The starting design was a 68-residue helical minibinder, set against a NusG-like N-terminal domain-containing protein from Coriobacteriia.

Target sequence: MADWYVVQVRGGQENAVVAALRRMAGSGVLEECFSPRWRTQRKIRGEWQSVERLLLPGYVVAVTDAPRKLDEALRRVPGFTRLLRNERGFTPLDKDEVAWIGRHAQGADRVIPLSKAVKAGDEVVVVEGPLKDRWFQVKRIDRRRATAYVEMDFLGRKKEVPIGLMVIAKQSV

Starting binder sequence: GEIDPSNERSLNPKGRKKNLKRFRKELKKLIKKGASFKEISKLAYEFIDKGYVSYKEARKAVRKALKQ

A model of the two together, with the target as the first chain:
């Protein structure tokens, strides 16, 4: 069973490192490699448009059961890369984060789609989408930007990450 | 047919305490068994939908339980 490991890269190099790793992974070292993204909607020049951004700028996720071979392969990737580790060895993402991203993130680039919420009184209740699984970790919501800021366990530390969340009008059936 | 998170269909104060305590107990049991975020959310929504706990109460309880 493969774990999800985290590779630190220079900001802006995520796509290049993903491409390089995918090119080298044909030997069965790497099951999957991506820098996850999140999708939301923005009104740009009067038009609603879907926009995508990196979830974890400066990081690439590598799915492998052979992290030592991945570490060796990273030495052949141009530029700065570092497979993250602690005193026990290479440190995978927490299993709950893996399960959530794996369930909801779509496509080869692992894009987390927009969630929807309704406002009822003083509460914002998630009714659709990936955040329905973890609404209890939403720290704050920027309704203008259709963004929720969600607490994530990132290598043993709490990290706020943006996820698309649109607050829609409550409708009677 | 609509979800209303501000719906305070709570029981009298004594019944609310009992339901919140029951929610916390079920929640801790579920977390101890290694439940996913999805399973935790399902339990919380069941209690919220029945009016046993509020959305705010459930969120606070889950966050506290996950820190332990």

The binder's second and third helices lay around two aromatic target residues, W135 and F136. Binder residues S41, A44, Y45, I48 and Y55 surrounded W135, while F37, I40, V62, R63 and L66 met F136, and R59 touched both. Charged target residues, including D96, R103, E123 and D133, bordered this patch. Every residue named here with a number above 68 is the target's, and the rest are the binder's.

All structures and outcomes described here were predicted by a model, and none was measured. Each round edited the best design so far, called the parent, and was compared with it.

## Round 1: Y45W

The edit Y45W, in helix 2, improved predicted binding. The tyrosine had packed against target K132 and W135 and hydrogen-bonded to the backbone of V126. Tryptophan gave up that bond and lay against V125 and W135, which suggested that a broader ring on this nonpolar surface was worth more than the hydroxyl. W45 was carried forward.

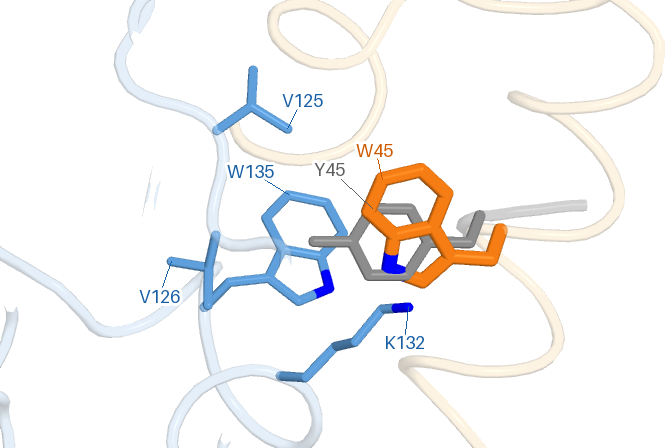
Y45W, with the old side chain in gray, the new one in orange, and target V125, V126, K132 and W135 in blue. Each close-up shows one of several predicted models, with close polar atoms joined by dashes; a bond that most other predictions lack is treated as absent in the text.

## Round 2: Y55W

With Y55W, in helix 3, computed binding went down sharply. In the parent, Y55 touched target V125 and W135 and hydrogen-bonded to the V126 backbone. Tryptophan kept the packing and added V124, but the bond disappeared, as did a salt bridge from binder R63 to target E151. The larger ring probably fitted poorly where tyrosine could both pack and bond.

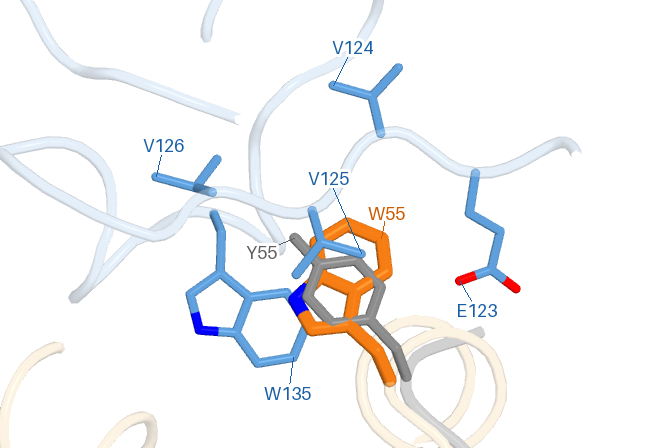
Y55W beside target V124, V125, V126 and W135.

## Round 3: A44L

A44L, in helix 2, greatly reduced predicted binding. The alanine's methyl group had rested directly on target W135. The leucine variant could not be placed reliably on the target, so there were no new contacts to compare. A likely explanation was that the space beside W135 could not hold a larger side chain.

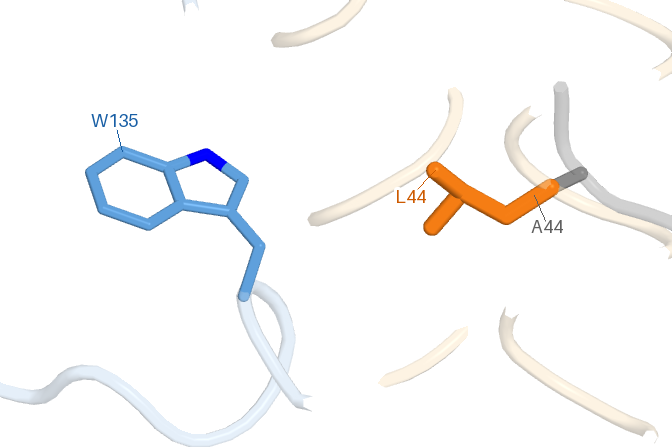
A44L and target W135.

## Round 4: F37M

Computed binding fell steeply with F37M, in helix 2. Phenylalanine had reached target D96, R134, F136 and Q137, whereas methionine retained only D96 and F136. Although both side chains are hydrophobic, a flexible chain apparently could not fill this site as a flat, rigid ring did. The parent kept F37.

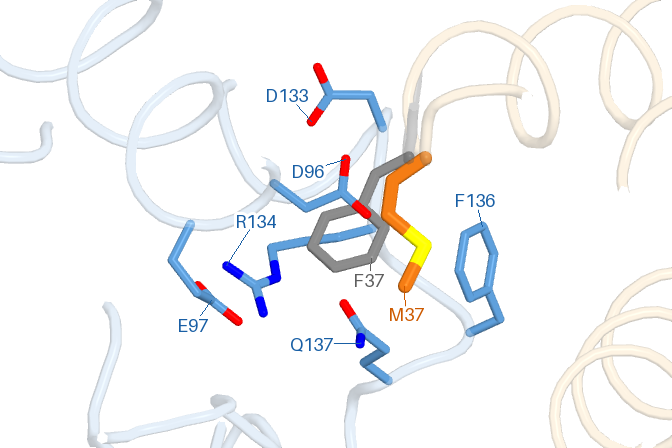
F37M among target D96, R134, F136 and Q137.

## Round 5: I3F/W45V

The pair I3F/W45V reduced predicted binding. In the binder's N-terminal loop, F3 reached target V125, where isoleucine had made no lasting contact. V45, however, lost the tryptophan's packing on V125 and W135, and binder Y55 lost its bond to V126. The new loop contact seemed insufficient to replace these, though neither edit was tested alone.

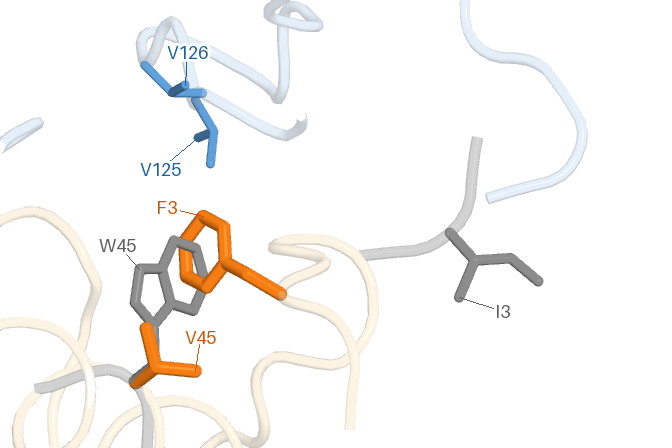
I3F/W45V near target V125 and V126, with the old binder laid onto the new pose.

## Round 6: F37E

When F37E was tried, computed binding went down. Glutamate formed a salt bridge with target R134 and still touched F136, but it gave up the ring's other packing and placed a negative charge near D96. Repulsion and lost packing plausibly outweighed the new ion pair, and the edit was dropped.

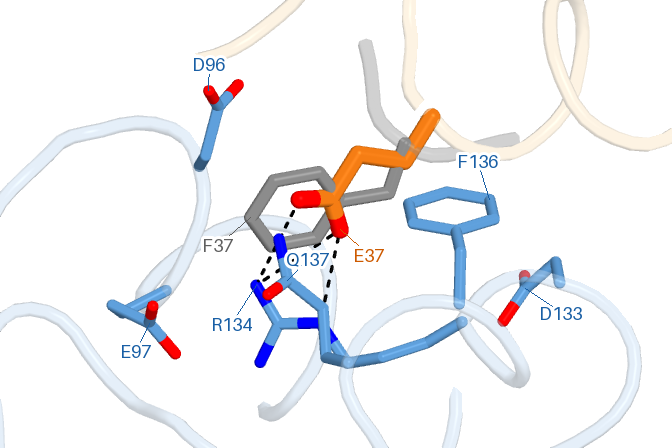
F37E with target D96, R134, F136 and Q137.

## Round 7: K38E/R59K

Predicted binding was improved by K38E/R59K. In helix 2, K38 had sat close to target R103, another positive charge. Glutamate turned that pairing into a salt bridge, although it now lay near the negative D133. In helix 3, K59 kept the arginine's packing on W135 and F136 and formed a salt bridge with E123. The hydrogen bond to the target's V138 backbone passed from binder R59 to R63, which lost its bridge to E151.

Better charge matching around the aromatic patch was a reasonable explanation, but the contributions of the two edits could not be separated. Both entered the parent.

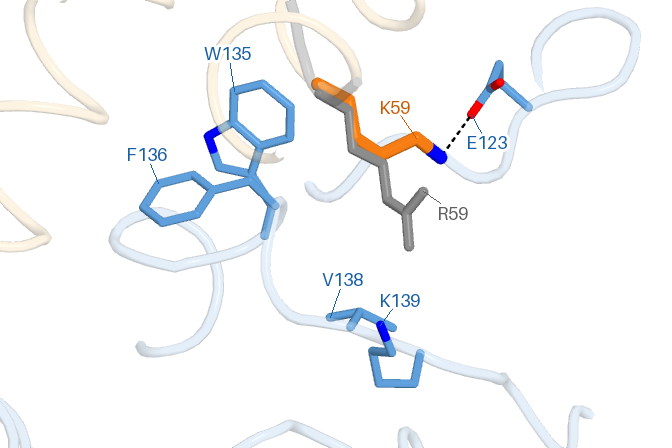
R59K beside target E123, W135, F136 and V138.

## Round 8: K59H/R63L

K59H/R63L, both in helix 3, sent computed binding far down. Histidine still lay against target W135 and F136 but made no salt bridge with E123. Leucine only grazed F136 and could not replace the arginine's hydrogen bonds to the backbones of F136 and V138. Binder Y55 also lost its bond to V126. Together, these losses suggested that helix 3 depended on polar anchors as well as packing.

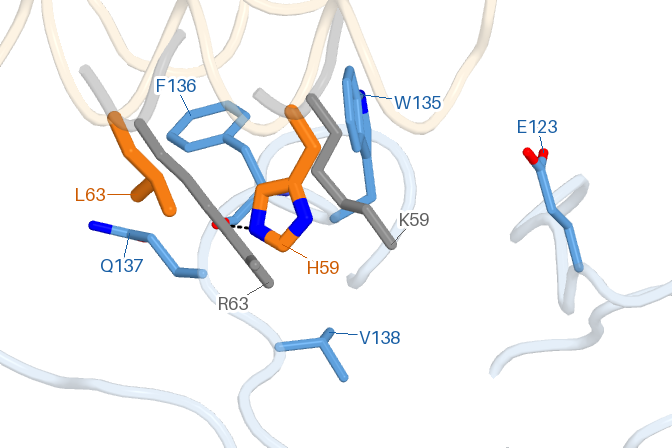
K59H/R63L with target E123, W135, F136 and V138.

## Round 9: F37Y/I48G

A large reduction in predicted binding followed F37Y/I48G. Y37 gained a hydrogen bond to target E97 but left F136, while glycine removed the side chain that had covered W135. Other helix 2 contacts shifted too: binder I40 lost F136, and S41 traded its bonds to K132 and W135 for one to the D133 backbone. Glycine may have both opened a gap and loosened the helix, although the tyrosine could also have contributed.

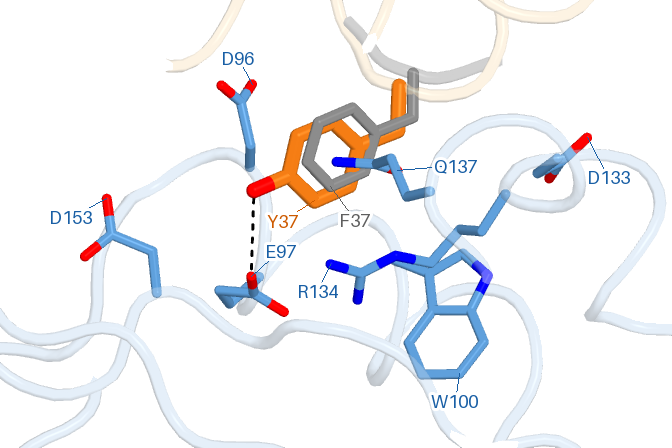
F37Y among target D96, E97, R134 and Q137.

## Round 10: F37E/R63K

With F37E/R63K, computed binding dropped markedly. E37 again paired with target R134 while lying near the like-charged D96, and it also hydrogen-bonded to Q137. K63 stayed against F136 but lost both backbone bonds. Lysine preserves arginine's charge without its branched array of hydrogen-bond donors, which may have added to the cost already seen for F37E on an earlier parent.

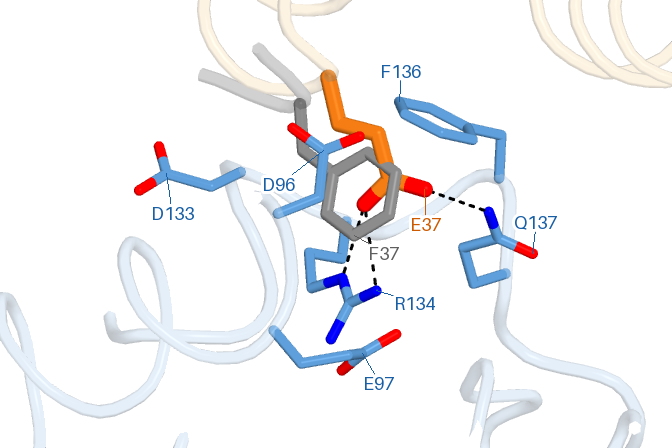
F37E beside target D96, R134, F136 and Q137.

## Round 11: S36E/K56A

S36E/K56A left predicted binding essentially unchanged. In the loop before helix 2, S36 had only brushed target D96, and glutamate formed a salt bridge with R103. In helix 3, position 56 touched E123 as either lysine or alanine. The new bridge may have added little because binder E38 already engaged R103, or the edits may have offset each other. Neither was kept.

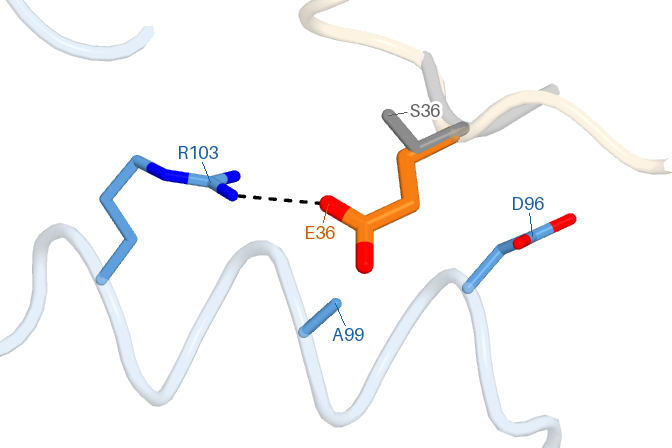
S36E near target D96, A99 and R103.

## Round 12: F37Y/Y55F

Predicted binding was reduced by F37Y/Y55F. Y37 kept the phenylalanine's packing partners and added hydrogen bonds to target E97 and Q137. F55 packed against E123, V125 and W135 but, lacking a hydroxyl, could not bond to V126. Binder I48 also lost contact with W135, and K59 with F136. The result was consistent with a useful role for the Y55 hydroxyl, without isolating it.

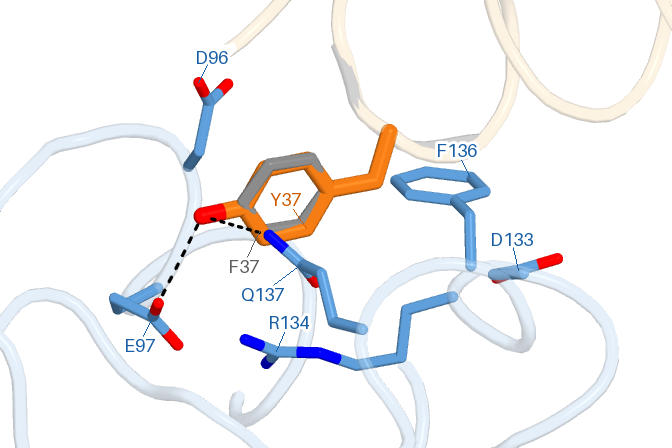
F37Y with target D96, E97, R134, F136 and Q137.

## Round 13: E57D/V62I

Computed binding went up with E57D/V62I, both in helix 3. Position 57 had no persistent contact with the target before or after. V62 had touched only target F136, and isoleucine, one carbon larger, reached W135 as well, while binder R63 ceased to pack against F136. Fuller packing at position 62 was the more visible explanation, though an indirect effect of D57 remained possible. Both edits were carried forward.

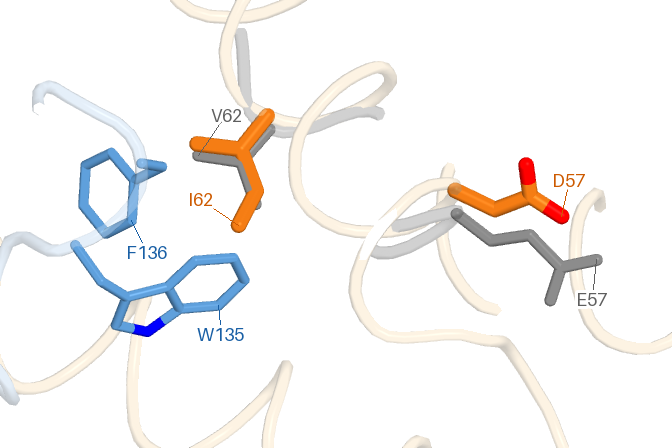
E57D/V62I with target W135 and F136.

## Round 14: G15E

After G15E, in helix 1, predicted binding stayed about the same. Neither residue held a contact with the target. Glutamate generally suits a helix better than glycine does, but any such benefit did not show in the outcome, and the parent kept G15.

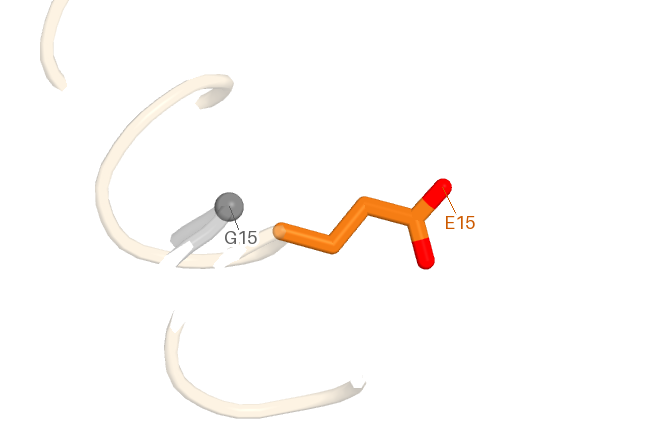
G15E, with no target residue close enough to be drawn.

## Round 15: E46K/D49E

E46K/D49E made no appreciable difference to computed binding. Both positions lay in helix 2, next in sequence to interface residues, yet neither engaged the target before or after. That probably explained why even a charge reversal was tolerated. The parent was retained.

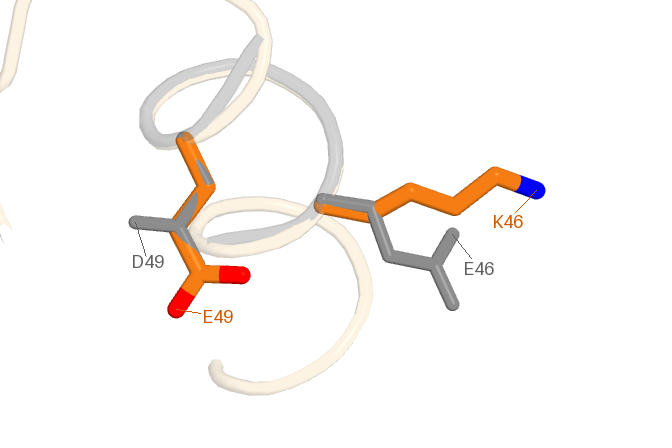
E46K/D49E, with no target residue near enough to be shown.

## Round 16: E38Y/I48Q

The combination E38Y/I48Q lowered predicted binding. Tyrosine lay against target R103 and D133 but lost the salt bridge to R103, and the polar Q48 made only glancing contact with W135. Binder S41 also lost its hydrogen bond to W135. New bonds to the target backbone from S41 and W45, and packing of W45 against W135, apparently did not compensate.

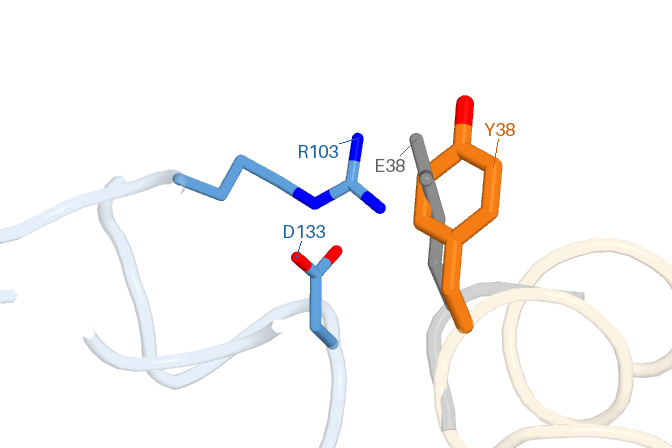
E38Y beside target R103 and D133.

## Round 17: F37L/K59N

Computed binding went down a long way with F37L/K59N. L37 touched target D96 and F136 and made a backbone hydrogen bond to D96, but no longer reached R134 or Q137. The short, neutral N59 kept W135 while losing F136 and the salt bridge to E123. A new bond from the backbone of binder K56 to E123 seemed too little to offset losses on both helices.

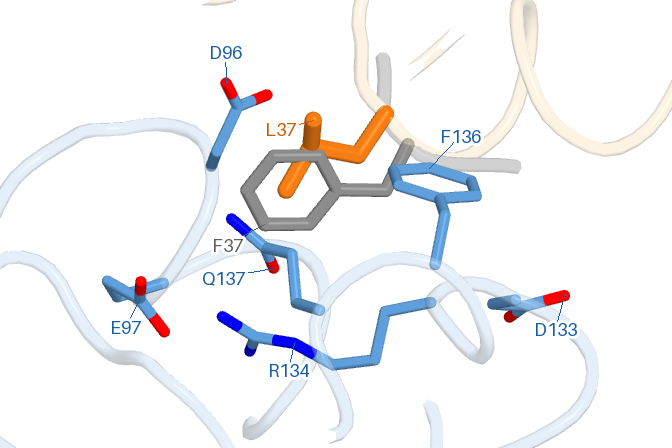
F37L among target D96, R134, F136 and Q137.

## The final design and what the target favored

The best design was the parent established in round 13, carrying K38E/Y45W/E57D/R59K/V62I. Its predicted binding was greatly improved over the start, and its interface was modelled with confidence.

Final binder sequence: GEIDPSNERSLNPKGRKKNLKRFRKELKKLIKKGASFEEISKLAWEFIDKGYVSYKDAKKAIRKALKQ

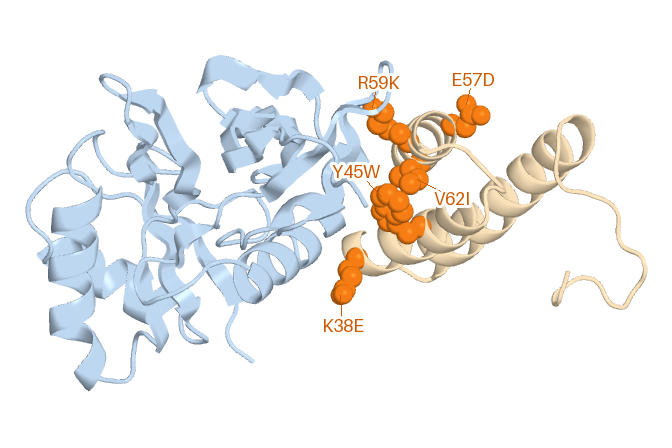
The final complex, with the target in pale blue, the binder in pale orange and the side chains that differ from the start as orange spheres.

The predictions favored close, largely nonpolar packing around target W135 and F136, extending to V125. On the binder, this meant phenylalanine at 37, a small alanine at 44, tryptophan at 45, and a tyrosine at 55 that could also bond to the V126 backbone. Isoleucines at 48 and 62 suited the same surface, although their evidence came from paired edits. I40, S41 and L66 completed the patch but were never varied.

Around this center, the favored designs had an acidic residue at 38 facing target R103, lysine at 59 facing E123, and arginine at 63 bonding to the backbones of F136 and V138, all likewise judged from paired edits. Edits confined to positions 15, 46 and 49, off the interface, made little difference. The predictions argued against leucine at 44, tryptophan at 55 and removal of the ring at 37, and against combinations that stripped packing from 45 or 48 or polar anchors from helix 3. An extra salt bridge or hydrogen bond did not rescue predicted binding in variants that gave up several of these established contacts.